Q: The target is a BON domain-containing protein from Actinomycetes: MERYEITVDSPVGPLALEALEGFEVVEISGGHSRLVGSVIDQAAFHGMLNRLHDLRLEIVEIHRMDDT

The starting binder is an antibody Fv: VH: EVQLLESGGGLVQPGGSLRLSCAASGFTIGSYTMSWVRQAPGKGLEWVSSIRGYSNKTYYADSVKGRFTISRDNSKNTLYLQMNSLRAEDTAVYYCARIGPPDSEELGALVVWGQGTTVTVSS VL: QAVLTQPASLSASPGASASLTCTLRSGINVGYRGIYWYQQKPGSPPQYLLRYLSDSLKQQGSGVPSRFSGSKDASANAGILLISGLQSEDEADYYCMIGASKGDVFGGGTKLTVL

How does it sit on the target?

A: Every structure and binding effect here is a computational prediction, not a measurement. With each chain numbered sequentially, the interface centres on target D54, R56 and E58. Light-chain R33 forms a salt bridge with the first, light-chain D104 with the second, and heavy-chain R52 and K57 with the third. Around them, heavy-chain loops cover target P11 and L15, while light-chain leucines rest against target A19 and R51.

Q: How does binding change with S to Y at heavy-chain position 104 plus S to Y at light-chain position 101?

A: Predicted binding erodes, so the start remains the working design. The heavy-chain serine grazes target L15 and A16, and the light-chain one target H53 and E58. With both tyrosines the complex cannot be placed reliably, and neither can be blamed alone.

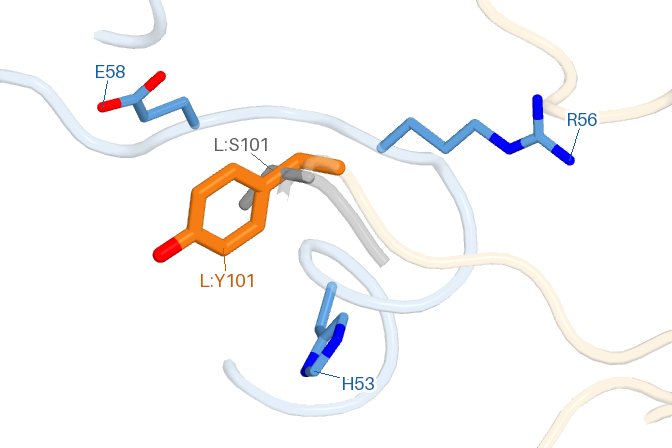
S to Y at light-chain position 101, with the old side chain gray, the new one orange, and target H53, R56 and E58 blue. Throughout, dashed lines are the polar contacts of just the one model drawn; the discussion ignores those that don't recur across predictions.

Q: Is complex formation favoured by G to A at heavy-chain position 108?

A: It is predicted to be disfavoured. The glycine backbone hydrogen-bonds to target R56, and the alanine variant has no dependable pose. Perhaps this loop needs glycine's small size or flexibility.

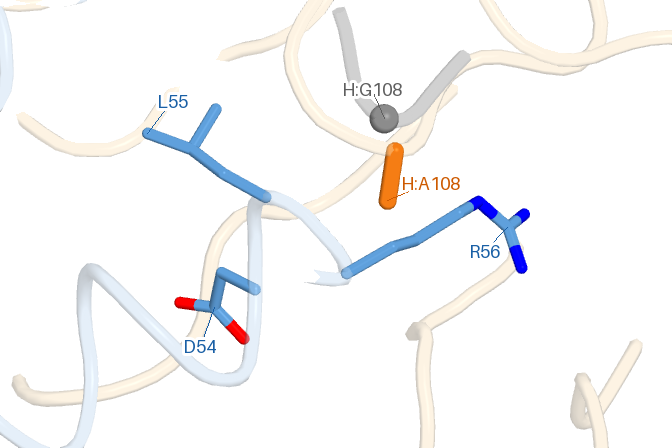
G to A at heavy-chain position 108, overlaid on the earlier pose beside target D54, L55 and R56.

Q: Does the binder stick better with S to W at heavy-chain position 104 and Y to D at light-chain position 36?

A: No, modelled binding is worse. The replacements add bulk near target L15 and A16 and remove a tyrosine that hydrogen-bonds to the target D54 backbone. Either could matter, and the new geometry is uncertain.

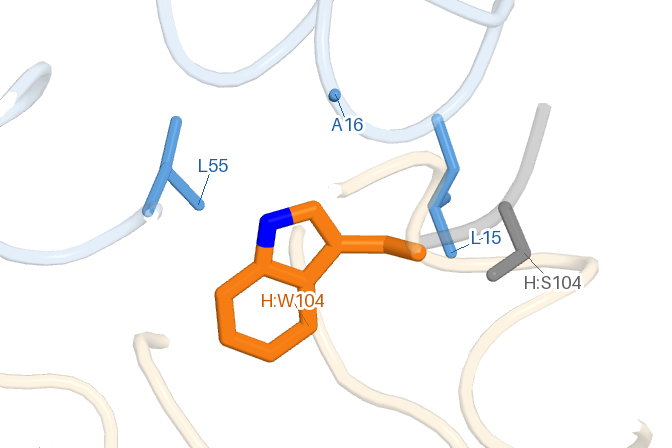
S to W at heavy-chain position 104, with target L15, A16 and L55.

Q: Does Y to W at light-chain position 32 weaken or strengthen the association?

A: It weakens it in the prediction. The tyrosine only brushes target N50 and D54, and with no trustworthy pose for the variant, contacts do not explain the loss.

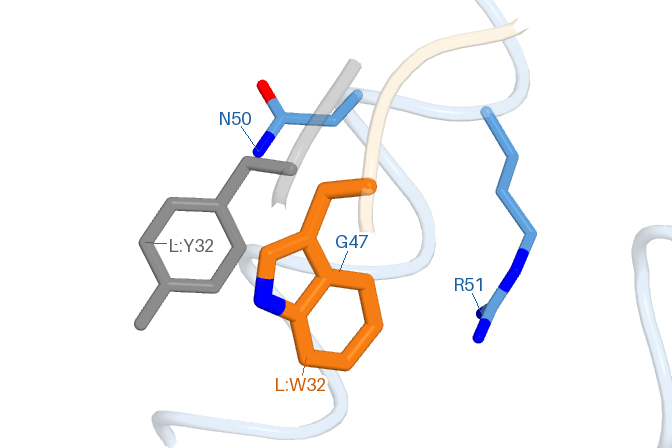
Y to W at light-chain position 32, with target G47, N50 and R51.

Q: How does that same replacement, combined with T to I at heavy-chain position 33, rank against the working design?

A: The variant is predicted to bind more strongly and becomes the working design. The threonine has no stable contact, whereas isoleucine packs against target R56, and the tryptophan now lies against target N50. Since tryptophan alone fares worse, isoleucine makes the difference, plausibly by giving the arginine a nonpolar surface to rest on.

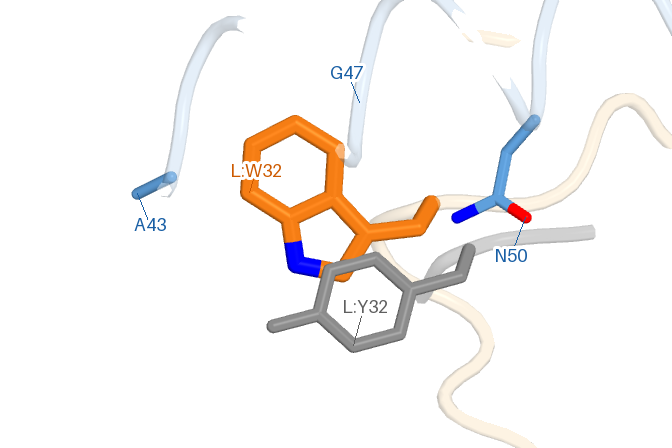
Y to W at light-chain position 32, with target A43, G47 and N50.

Q: Is R to G at heavy-chain position 52 a gain-of-affinity replacement?

A: No, predicted affinity falls sharply. The arginine forms salt bridges with target D9 and E58 and hydrogen-bonds to the target R56 backbone. Glycine has no side chain to do this, and no clear pose emerges.

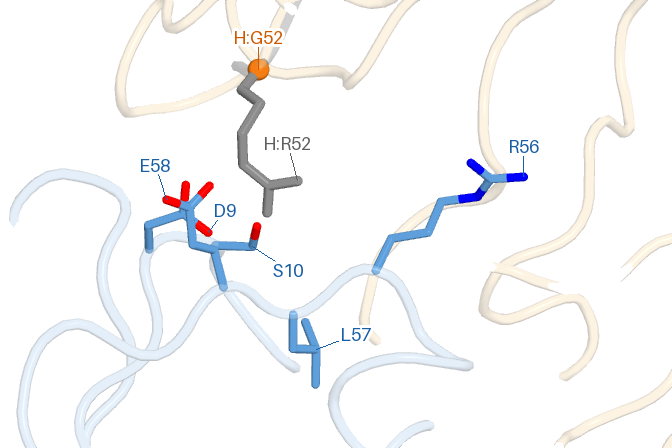
R to G at heavy-chain position 52, overlaid on the earlier pose beside target D9, R56 and E58.

Q: What happens with L to I at heavy-chain position 110 and L to F at light-chain position 57?

A: They boost computed binding, and both carry forward. Either residue at heavy-chain 110 just skims target R56. The phenylalanine keeps leucine's contact with target A19 and also reaches target L15 and L55. Heavy-chain P102 and L107 gain packing, while heavy-chain I33 loosens from target R56. Broader hydrophobic contact may help, but this step isolates neither replacement.

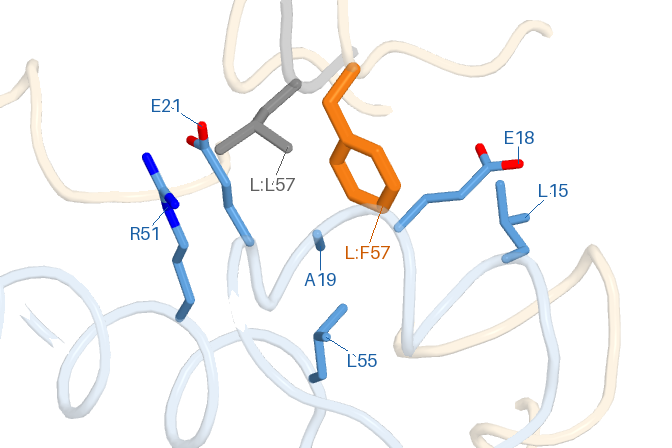
L to F at light-chain position 57, with target L15, A19, R51 and L55.

Q: Does S to A at light-chain position 101 favour or disfavour the complex?

A: Neither; predicted binding is about the same, so serine stays. It leans on target E58, whereas alanine only grazes target H53, and heavy-chain E105 leaves target L15. Those contacts seem to contribute little.

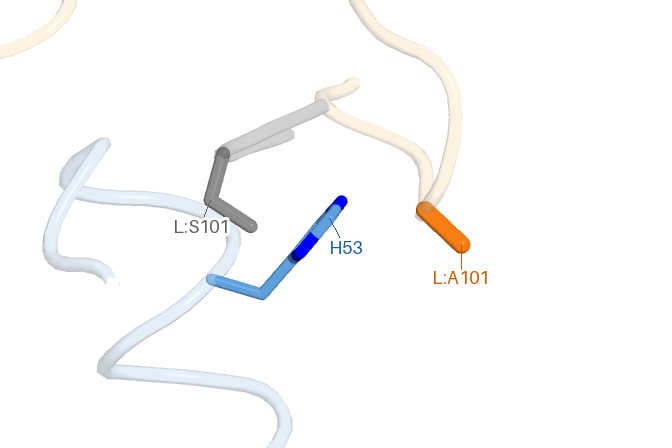
S to A at light-chain position 101 beside target H53, with the old binder overlaid on the new pose.

Q: Do I to D at heavy-chain position 33 and G to D at heavy-chain position 108 improve the grip?

A: No, modelled binding is far worse. Heavy-chain D108 keeps the backbone hydrogen bond and adds a salt bridge to target R56, but heavy-chain D33 lacks even isoleucine's faint contact there. Light-chain Y36 also loses its bond to target D54. Crowding carboxylates around an arginine already paired with light-chain D104 may cost more than the new bridge repays.

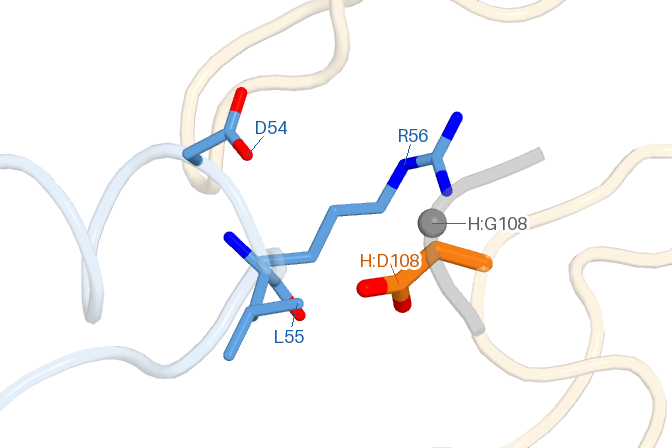
G to D at heavy-chain position 108, with target D54, L55 and R56.

Q: Is the association stronger or weaker with K to R at heavy-chain position 57 and I to D at heavy-chain position 99?

A: It is predicted to be much weaker. The lysine pairs with target E58 and the isoleucine packs against target R56; the variant's contacts are unresolved. Arginine preserves the charge, so the aspartate is the likelier cause, though that is an inference.

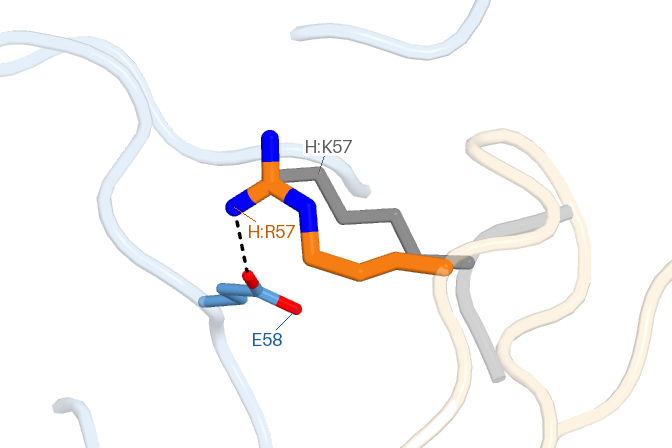
K to R at heavy-chain position 57, with target E58.

Q: Which binds more strongly, the working design or its variant with L to G at heavy-chain position 107?

A: The variant, according to the prediction, and it is kept. Leucine packs against target L15, A16 and L55, while glycine hardly reaches the last of these. Some neighbouring contacts go too, but heavy-chain D103 gains a hydrogen bond to the target G13 backbone, and heavy-chain I33 returns to target R56. Shedding the side chain may let the loop settle better.

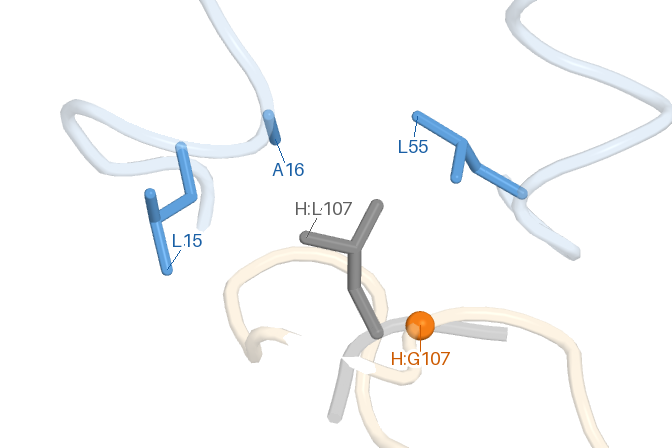
L to G at heavy-chain position 107, with target L15, A16 and L55.

Q: Does G to D at heavy-chain position 108, on its own, raise affinity?

A: No, computed affinity drops steeply. Glycine's backbone bonds to target R56, while the variant cannot be positioned with confidence. A complementary charge apparently cannot make up for losing glycine.

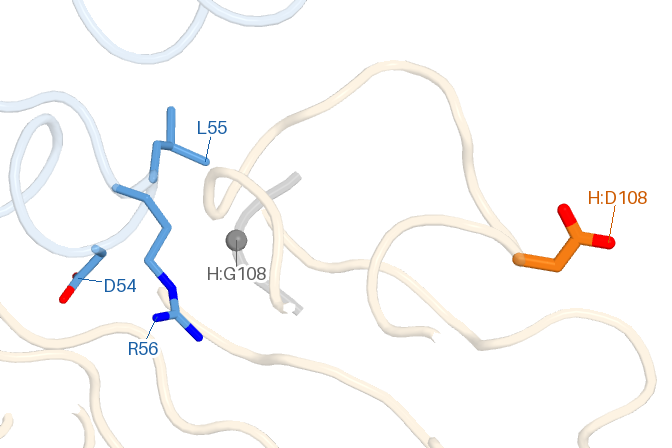
G to D at heavy-chain position 108, overlaid on the earlier pose beside target D54, L55 and R56.

Q: How does F to L at light-chain position 57 change binding?

A: It boosts predicted binding, so the original leucine rejoins the working design. Phenylalanine touches target A19 and R51, and leucine only A19. However, the light-chain W32 backbone now hydrogen-bonds to target R51, light-chain R33 meets target N50, and heavy-chain D103 meets target V12. The smaller residue may give its neighbours room, at least with glycine now at heavy-chain 107.

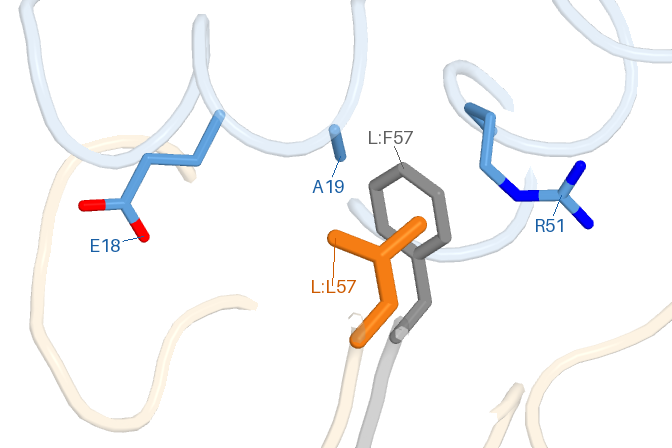
F to L at light-chain position 57, with target E18, A19 and R51.

Q: Is the complex favoured by R to Y at light-chain position 33?

A: It is strongly disfavoured in the model. Arginine lies against target N50 and forms a salt bridge with target D54, whereas tyrosine holds no lasting contact. Light-chain Y36 gains contacts with that aspartate, but they seem a poor substitute for the charge pair.

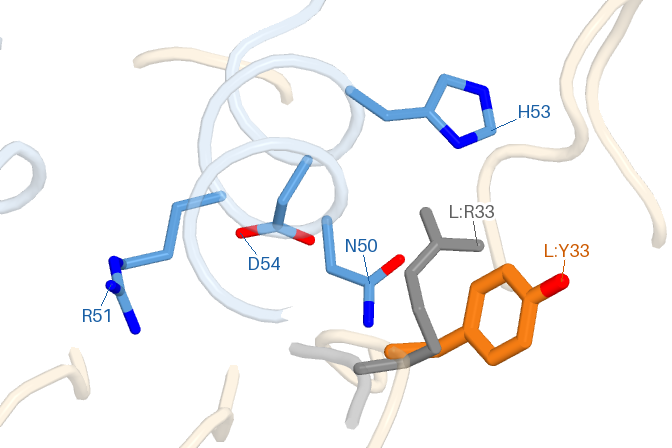
R to Y at light-chain position 33, with target N50, R51, H53 and D54.

Q: Does L to F at light-chain position 53 make the binder stick better?

A: No, binding is expected to worsen. The ring keeps leucine's packing against target R51 and adds target D54, but light-chain W32 loses its backbone bond to target R51. The extra bulk may disturb that arginine.

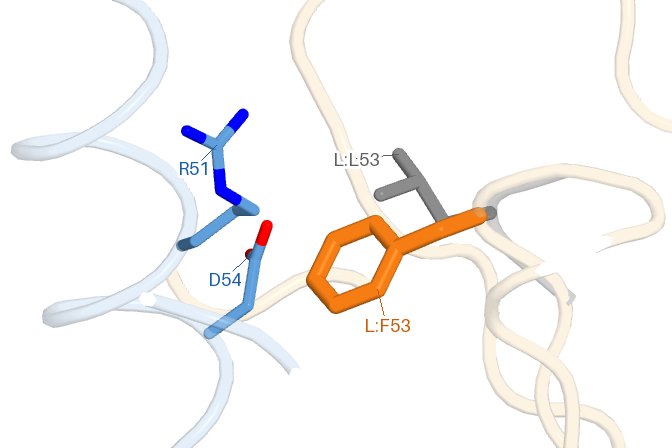
L to F at light-chain position 53, with target R51 and D54.

Q: Do Y to H at heavy-chain position 54 and L to A at light-chain position 53 weaken or strengthen the association?

A: They greatly weaken the modelled association. Histidine retains tyrosine's contacts with target P11 and G31, but alanine falls short of target R51. The light-chain W32 bond to that arginine goes too, as does heavy-chain D103's contact with target V12. This points toward the alanine without clearing the histidine.

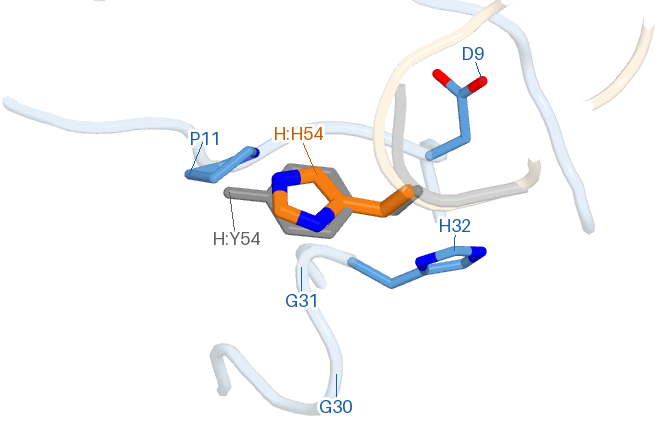
Y to H at heavy-chain position 54, with target D9, P11 and G31.

Q: How does G to V at heavy-chain position 108 rank against the working design?

A: The working design is predicted to bind far more strongly. Its glycine bonds to target R56 through the backbone, and the valine variant yields no reliable pose. As with alanine and aspartate, a side chain probably disrupts the loop's fit.

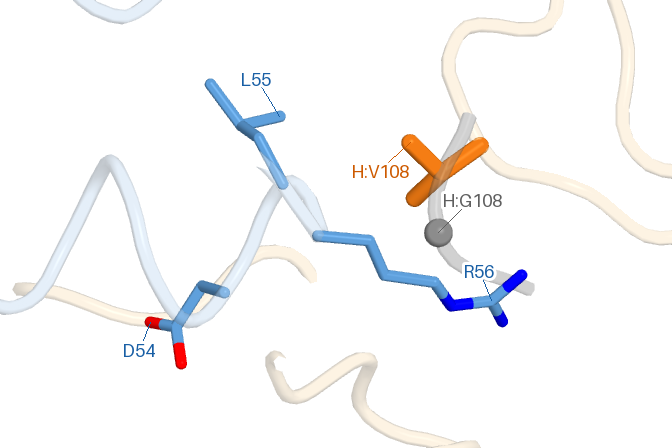
G to V at heavy-chain position 108, overlaid on the earlier pose beside target D54, L55 and R56.

Q: Which design comes out best overall?

A: It carries T to I at position 33, L to G at position 107 and L to I at position 110 in the heavy chain, plus Y to W at light-chain position 32. It is predicted to bind far better than the start, with a confidently modelled interface: VH: EVQLLESGGGLVQPGGSLRLSCAASGFTIGSYIMSWVRQAPGKGLEWVSSIRGYSNKTYYADSVKGRFTISRDNSKNTLYLQMNSLRAEDTAVYYCARIGPPDSEEGGAIVVWGQGTTVTVSS VL: QAVLTQPASLSASPGASASLTCTLRSGINVGWRGIYWYQQKPGSPPQYLLRYLSDSLKQQGSGVPSRFSGSKDASANAGILLISGLQSEDEADYYCMIGASKGDVFGGGTKLTVL

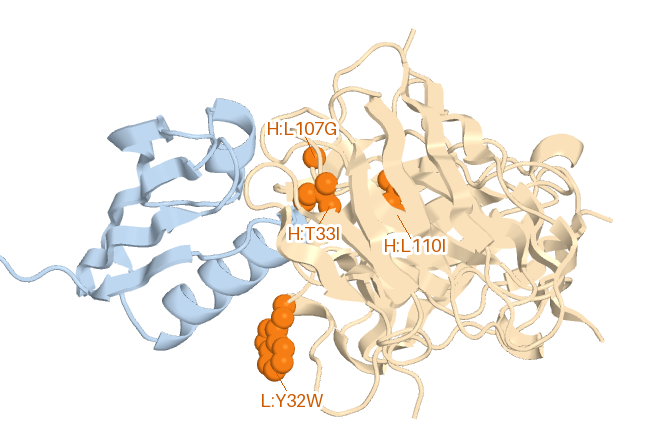
The whole final complex, with the target pale blue, the binder pale orange and side chains that differ from the start as orange spheres.

Q: What does this target want from a binder?

A: The predictions favour positive partners for its acids: heavy-chain R52 and K57 at target E58, with the arginine also reaching target D9, and light-chain R33 at target D54. Heavy-chain Y59 and light-chain Y36 add hydrogen bonds. Target R56 is best served by acidic light-chain D104, nonpolar heavy-chain I33 and I99, and the backbone of heavy-chain G108.

They also favour medium-sized leucines at light-chain 53 and 57, against target R51 and A19, and glycine at heavy-chain 107, in a loop whose D103 hydrogen-bonds to the backbone of target G13, L15 and A16. They argue against removing the salt-bridging arginines, adding acids around target R56, enlarging light-chain 53, or putting a side chain at heavy-chain 108.